The target is a TF-B3 domain-containing protein from Hevea brasiliensis.

Target sequence: MNIPIQFAKEFLGLDDMLVNIHGTVGKKWIVHYVTRFSKDGVFKKAKFEKGWNVFVHENQLAKDDEVDFMLDVAANDDRVIFNTVITRFG

Starting minibinder sequence: MSVLERLRRFSEETGIKAISLRARARDGSEGEAVALTVARPPGRSEEEVRALVASPNASDLPYEFEDEPPQ

In silico complex, binder last:
Amino acid sequence: MNIPIQFAKEFLGLDDMLVNIHGTVGKKWIVHYVTRFSKDGVFKKAKFEKGWNVFVHENQLAKDDEVDFMLDVAANDDRVIFNTVITRFG
Amino acid sequence: MSVLERLRRFSEETGIKAISLRARARDGSEGEAVALTVARPPGRSEEEVRALVASPNASDLPYEFEDEPPQ
Repeated sequence: MNIPIQFAKEFLGLDDMLVNIHGTVGKKWIVHYVTRFSKDGVFKKAKFEKGWNVFVHENQLAKDDEVDFMLDVAANDDRVIFNTVITRFG
Repeated sequence: MSVLERLRRFSEETGIKAISLRARARDGSEGEAVALTVARPPGRSEEEVRALVASPNASDLPYEFEDEPPQ
């Protein structure tokens, strides 16, 4: 899942890290935030990779469903936290 | 300085407590970002909040502002 470059640069940084994604019933997923740079060192891509497919499957996300990833900017934790709200299309 | 410490400092300095990235699921496991939502703190205008969360190079997503609830 691609993350907009400016959001990533501003709030998540340029280094790979683990993040926690929190669901609605206290369920938690660990997902890898990864970054990619061009040969010239330009920040090109930020995404959720490993663990993302497990989140999609376990939440039964279907095409056109929307997820609000609420970045907890005041968390007192060892890892970045996104709280999620899922809006089903159908 | 850690990402977590920068986030906490950002929240303390701006009063912003929530920023949401809205993504729409696509075919397979793919997702596409469609909006950035910011909870506007009391006492700050939308222009102020936009400036606090804008990067000089940010141009890709519409911003949506929600008023922070009084509680």

Every structure and outcome described here is a computed prediction, and no binding measurements are involved.

Candidate 1 carries A25I, in the binder's first strand. According to the structural model, this replacement increases binding to the target. The alanine forms backbone hydrogen bonds with target D64 and D65, but packs only against D65. Isoleucine keeps those bonds and also reaches target W52, L61, A62 and K63. The likely gain is that a branched, nonpolar side chain covers surface that a methyl group leaves open. This candidate becomes the parent sequence.

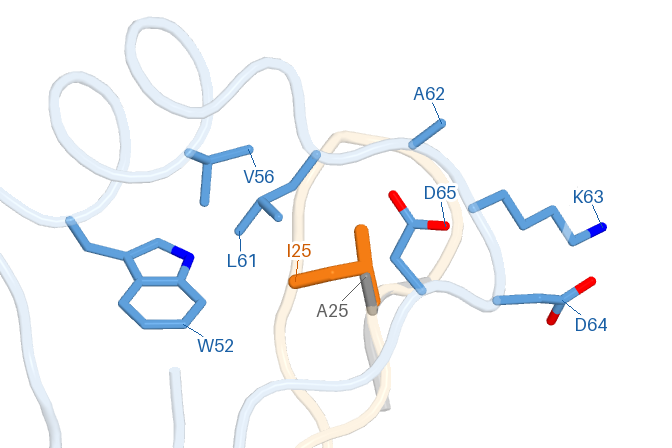
A25I beside target W52 and L61 to D65, with the old side chain gray, the new one orange and target residues blue. In every panel, a dashed line is a polar contact in that particular model; some don't hold up in repeat predictions, and the text doesn't count them.

Candidate 2, with R8L/I25T, is a weaker predicted hit than the parent sequence. In the first helix, binder R8 hydrogen-bonds to the backbone of target V73 and A75, whereas leucine only grazes V73. T25 adds hydrogen bonds to the backbone of target A62 and D65, but its packing shrinks to L61 alone. The salt bridge from binder R26 to target D64 also disappears. Either replacement could be responsible, and neither is kept.

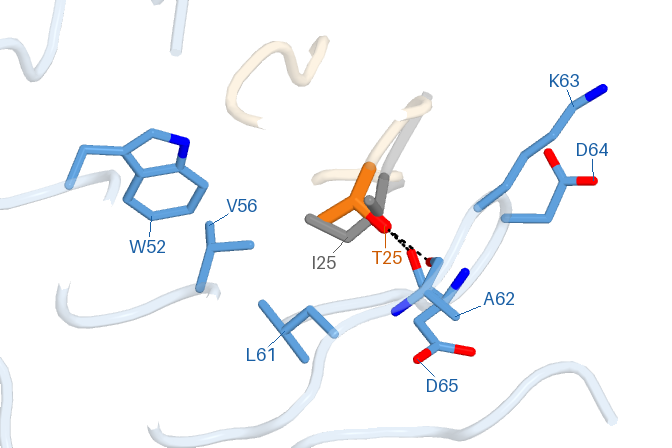
I25T near target W52, L61, A62 and D65.

Candidate 3 introduces S20M/G31P, after which the binder is expected to hold the target more loosely than the parent sequence does. Both positions, in the first and second strands respectively, go from marginal contact to packing: M20 against target M70, and P31 against target M1 and W52. However, binder I25 and S29 lose their contacts with W52, and S29 also leaves target V56. The new packing may come at the expense of these neighbours. The pair is dropped.

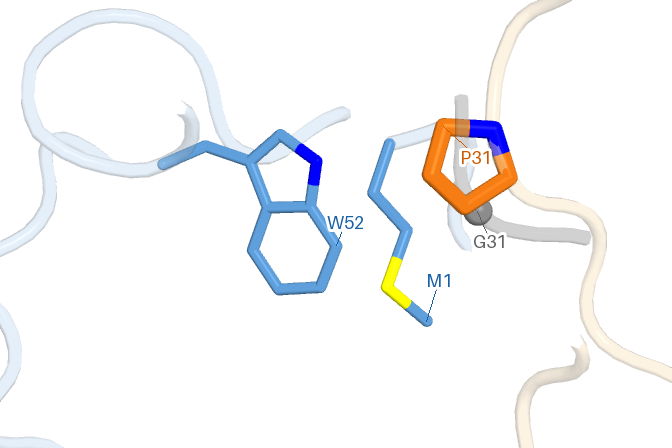
G31P with target M1 and W52.

Candidate 4, bearing I25D/L36F, is modelled to engage the target far less tightly than the parent sequence. In the second strand, F36 adds target F11 to the leucine's contact with F7. D25 retains the backbone bonds but none of the isoleucine's packing, and binder R26 and S29 lose their holds on the target. Burying a carboxylate near nonpolar residues and the acidic target D64 and D65 is plausibly costly, although the two replacements are not separated here. Both are discarded.

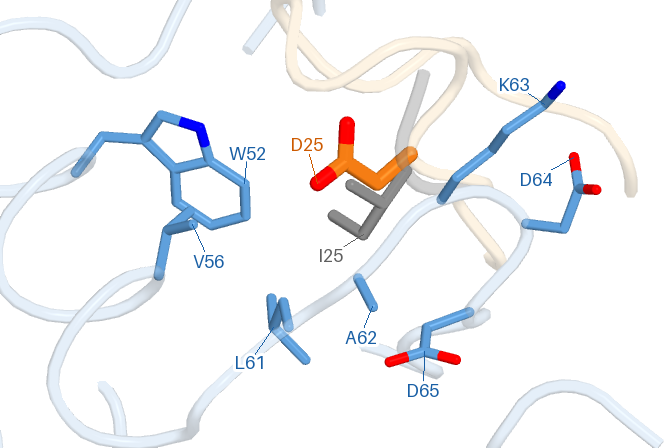
I25D among target W52, L61, D64 and D65.

Candidate 5 combines L21T/R22K in the first strand. In silico, the pair should lower affinity for the target. Threonine keeps the backbone bond to target F69 and packs against P4, F7 and F69, but gives up the leucine's contact with M1. Lysine still lies along target E66 and D68, without the arginine's salt bridge to D68. Shorter reach at either position could explain the decline, and the parent sequence stands.

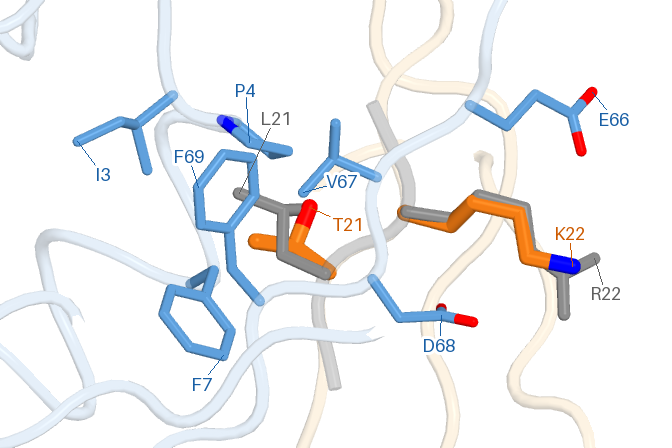
L21T/R22K facing target P4, F7, E66, D68 and F69.

Candidate 6 carries L21Q alone, which the model suggests leaves binding essentially unaffected. Glutamine trades target M1 and F7 for I3, keeping P4 and the backbone bond to F69, while binder L36 picks up P4. Position 21 thus appears to tolerate a polar tip on a side chain of roughly leucine's size. With no clear gain, leucine stays.

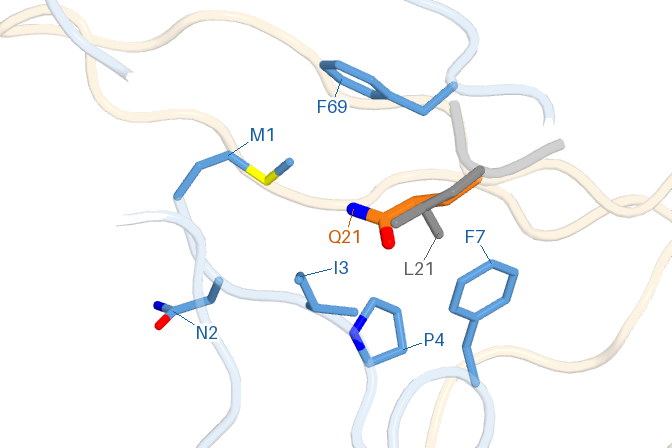
L21Q beside target M1, I3, P4 and F7.

Candidate 7, with L36M, is computed to be a comparable hit to the parent sequence. Leucine and methionine both pack against target F7, so one medium-sized nonpolar side chain seems to serve as well as the other against this ring. The replacement is not adopted.

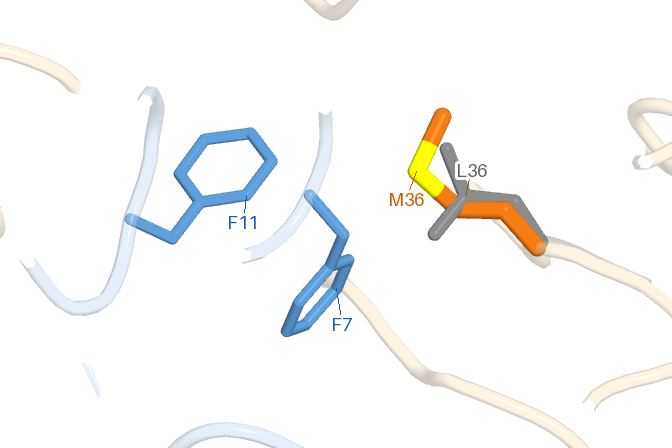
L36M next to target F7 and F11.

Candidate 8 places S29P in the second strand, and the predicted hold on the target is looser than that of the parent sequence. The backbone hydrogen bond to target W52 survives, while packing shifts from V56 to N53. Proline also restricts the backbone and lacks serine's hydroxyl, but this modest change in contacts does not establish a cause. Serine is retained.

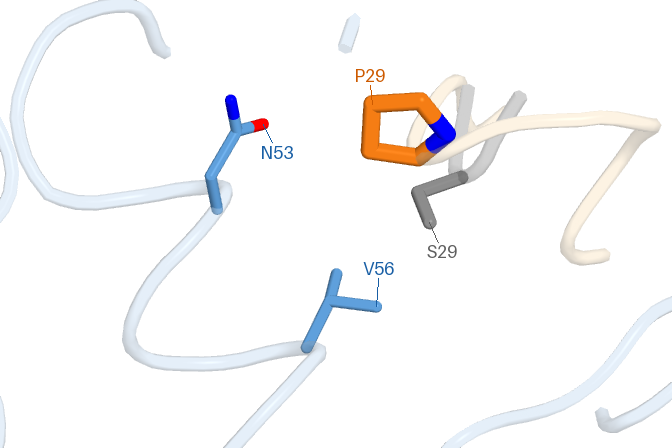
S29P alongside target N53 and V56.

Candidate 9 bears I25Y and is expected to engage the target less tightly than the parent sequence. Tyrosine keeps the backbone bonds and packs against target V56, L61 and A62, but loses W52, K63 and D65. Binder D27 also loses its salt bridge to target K63, and binder S29 comes away from V56. The ring probably does not fit where isoleucine sits and disturbs its neighbours. I25 remains.

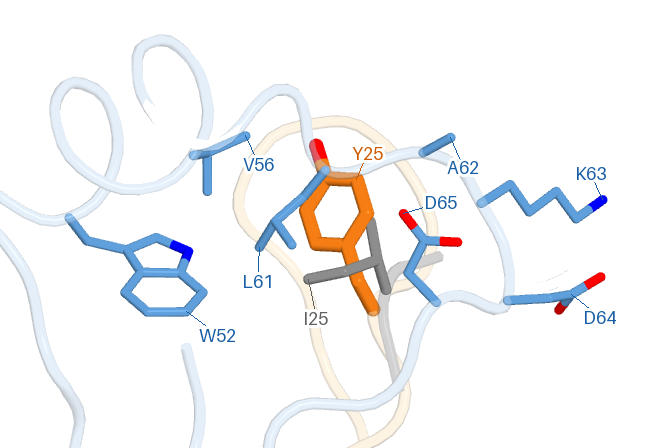
I25Y with target W52, V56, L61, A62 and K63.

Candidate 10 carries I19Y/S59T, which should lower affinity in silico. In the first strand, I19 packs against target F7 and F11. Tyrosine keeps F11 and the backbone bond to L71, but exchanges F7 for packing on L71 and V73, and binder S11 loses its own contact with V73. In a binder loop, position 59 goes from brushing target Q6 to having no lasting contact. Crowding by the tyrosine is one possible explanation. Neither replacement goes forward.

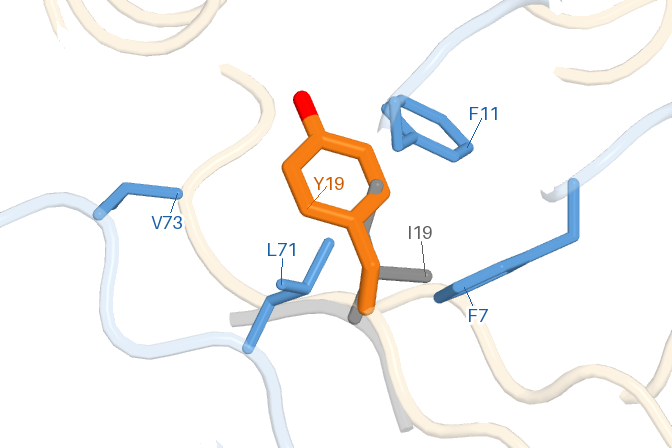
I19Y amid target F7, F11, L71 and V73.

Candidate 11 pairs R22H/A23V in the first strand, and the structural model shows binding about unchanged. Histidine forms a hydrogen bond to target D68 in place of the arginine's salt bridge and no longer packs against E66. Valine reproduces the alanine's packing on target M1 and F69 and its backbone bond to V67. The two may each be neutral or may offset one another. The parent sequence is unchanged.

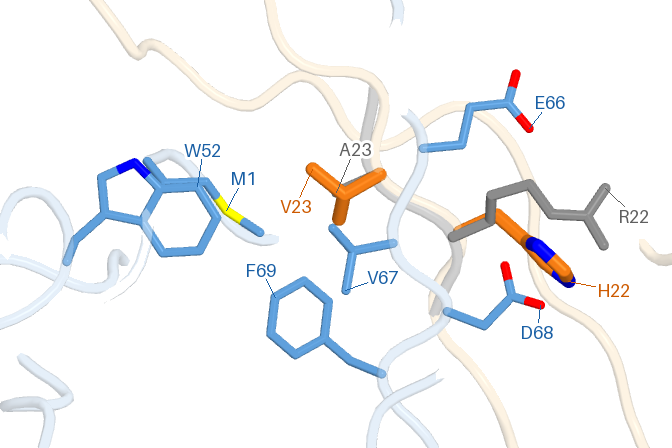
R22H/A23V opposite target M1, E66, V67, D68 and F69.

Candidate 12, with S20I, is a stronger predicted hit than the parent sequence. Serine scarcely reaches target F69 and M70, whereas isoleucine packs against D68 and M70. Binder R22 trades its packing on D68 for an added salt bridge to target E66, and binder L36 gains target P4. Isoleucine branches at its beta carbon, which generally suits a strand, so it may steady the pairing as well as cover M70. This candidate is the new parent sequence, carrying S20I/A25I.

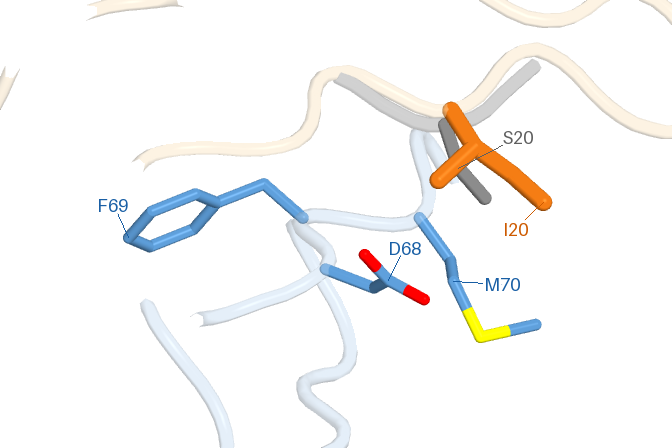
S20I against target D68, F69 and M70.

Candidate 13 introduces S29V, after which the modelled binder holds on more loosely than the parent sequence does. Valine keeps both the backbone bond to target W52 and the packing on V56, and binder R22 regains packing on target D68. The contacts do not explain the decline. Since proline also fares worse, a small polar residue may simply suit this position, and S29 stays.

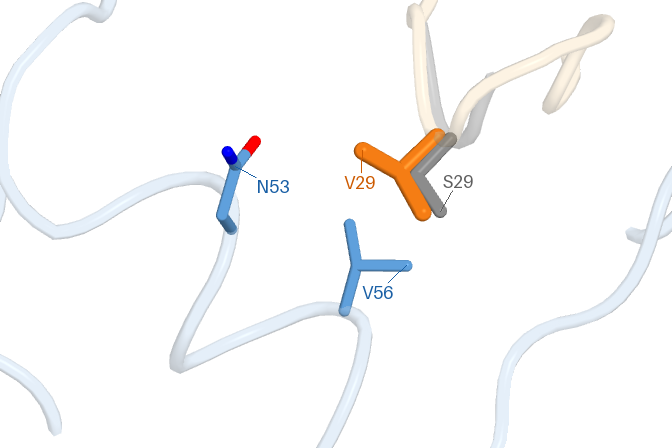
S29V near target N53 and V56.

Candidate 14 bears L4Y/F10M in the first helix and is predicted to engage the target less tightly than the parent sequence. M10 packs against target F11 as the phenylalanine does. Y4 leaves the leucine's site on target D78, R79 and V80 for A75, N76 and D77, hydrogen-bonding to the backbone of A75 and N76. Binder L7 loses its packing on target V73, and binder R8 its backbone bond to that residue. The helix may be shifting, though neither replacement is tested alone. Both are rejected.

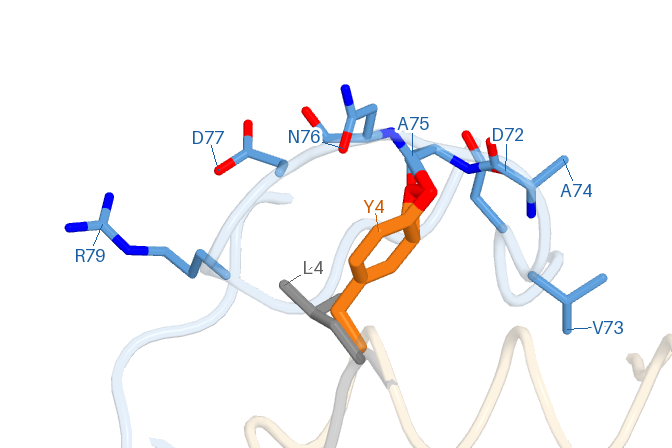
L4Y beside target V73, A75, N76, D77 and R79.

Candidate 15 carries L21S, which in silico should lower affinity substantially. The backbone bond to target F69 persists, but the leucine's packing on M1 and P4 vanishes, and binder Y63 loses contact with target F11. Given that glutamine is tolerated here, the problem is probably serine's small size more than its polarity. Leucine is kept.

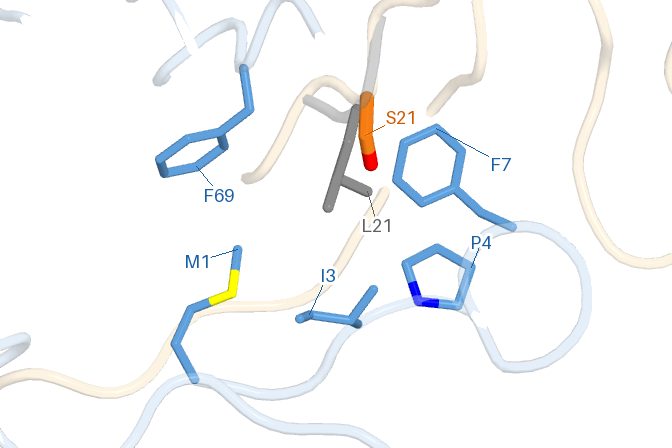
L21S facing target M1, P4, F7 and F69.

Candidate 16 combines D27P/L36I, and the structural model indicates increased binding. At the end of the first strand, proline still packs against target K63 but gives up the aspartate's salt bridge to it. I36 contacts target P4 and F7, just as leucine does. No added contact accounts for the gain. Proline might stiffen the turn between the strands, or isoleucine might favor the second strand's shape, but the credit cannot be assigned. The parent sequence now carries S20I/A25I/D27P/L36I.

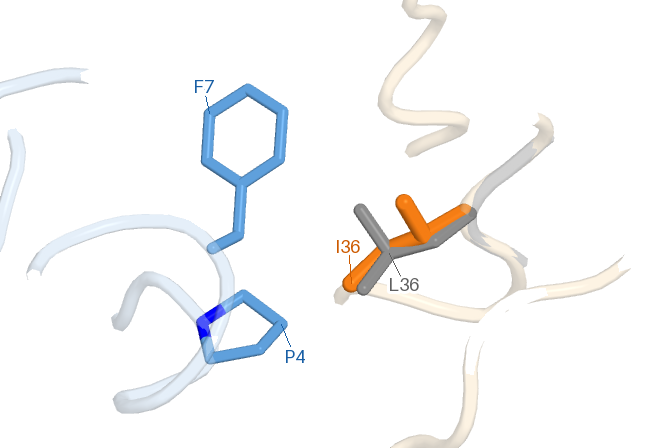
L36I with target P4 and F7.

Candidate 17, with S55A, is expected to be a comparable hit to the parent sequence. This binder loop position only skims target Q6 with either side chain, so the hydroxyl appears to contribute little. The replacement is not carried forward.

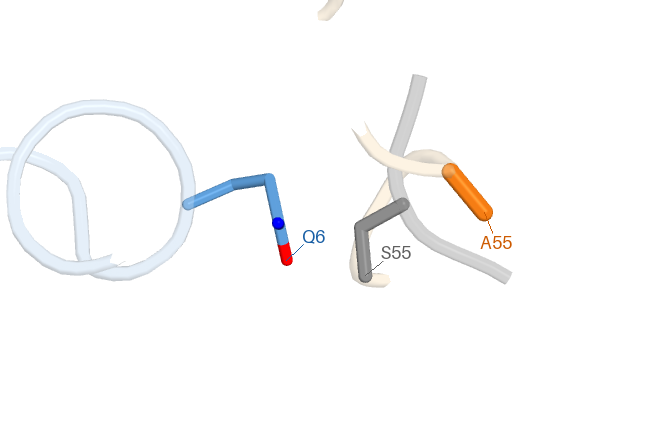
S55A near target Q6.

Candidate 18 introduces L21F/P27T, and its computed hold on the target is looser than that of the parent sequence. F21 keeps the leucine's contacts with target M1, P4 and F7 and extends its packing to I3, F48, F69 and F82. T27 hardly meets target K63, against which proline packs. The ring may overfill its site, or the loss of proline may outweigh any benefit. Despite the wider contact, the pair is dropped.

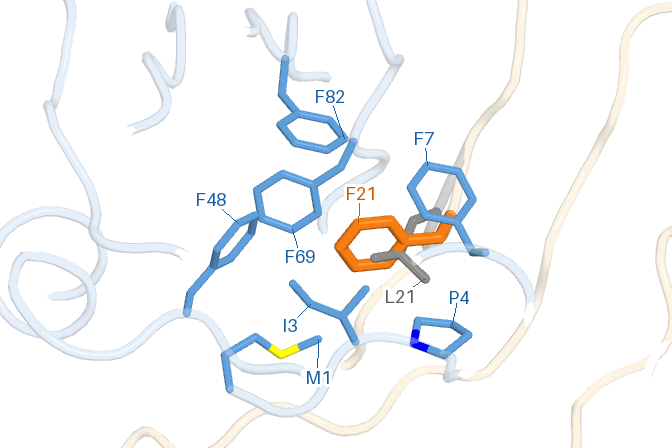
L21F among target M1, I3, P4, F7, F48, F69 and F82.

Candidate 19, bearing I20V, is modelled to engage the target about as tightly as the parent sequence. Valine packs against target D68 and M70 as isoleucine does, suggesting that the shared branched shape matters more than the extra carbon. I20 is retained.

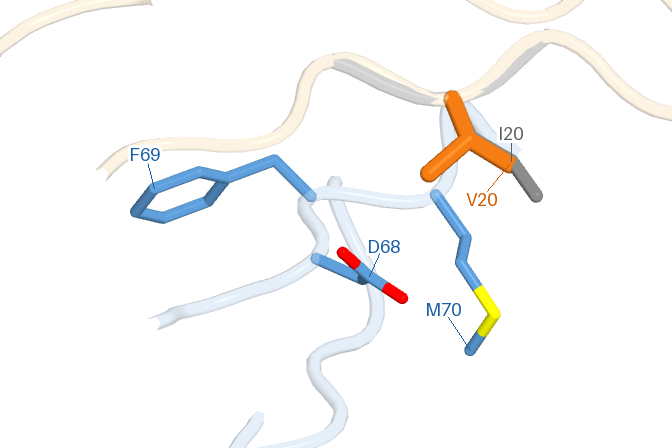
I20V beside target D68, F69 and M70.

The best design overall is candidate 16, with S20I/A25I/D27P/L36I. It is predicted to bind far better than the starting design, and its interface is modelled with confidence.

Final sequence: MSVLERLRRFSEETGIKAIILRARIRPGSEGEAVAITVARPPGRSEEEVRALVASPNASDLPYEFEDEPPQ

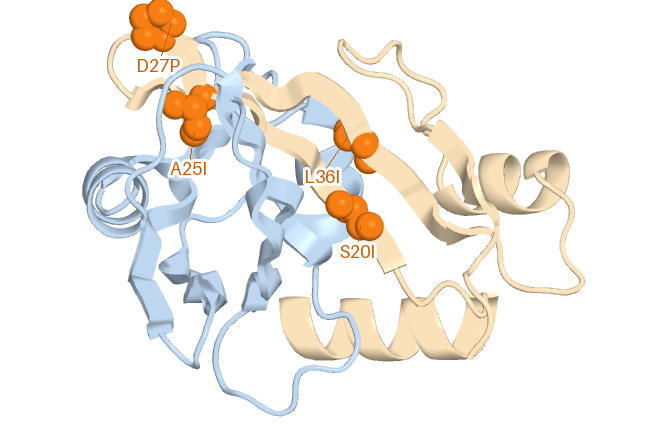
The final complex, with the target pale blue, the binder pale orange and the side chains that differ from the start as orange spheres.

The predictions favor a binder whose first strand pairs with the target's backbone, through positions 19, 21, 23 and 25 bonding to target L71, F69, V67 and D64 and D65. Along that strand, they favor isoleucine at 25 against target W52 and L61, isoleucine or valine at 20 over target M70, and a medium-sized residue such as leucine or glutamine at 21 near target P4. The best design's R22, R24 and R26 meet the acidic target D64, E66 and D68, although histidine at 22 is tolerated alongside A23V.

On the binder's first helix, the models support keeping nonpolar V3, L4, L7 and F10 against the patch formed by target F11, L12, L71, V73 and V80, with R8 bonding to the target backbone. They also favor I19 against target F7 and F11, serine at 29, and proline at 27 together with isoleucine at 36.

The clearest things to avoid, according to the predictions, are serine at 21, tyrosine at 25, and proline or valine at 29. Threonine or aspartate at 25 and aromatic rings at 4, 19, 21 or 36 are also suspect, though each appears only in a paired replacement. Added contacts alone do not ensure better predicted binding, especially when neighbouring residues lose theirs.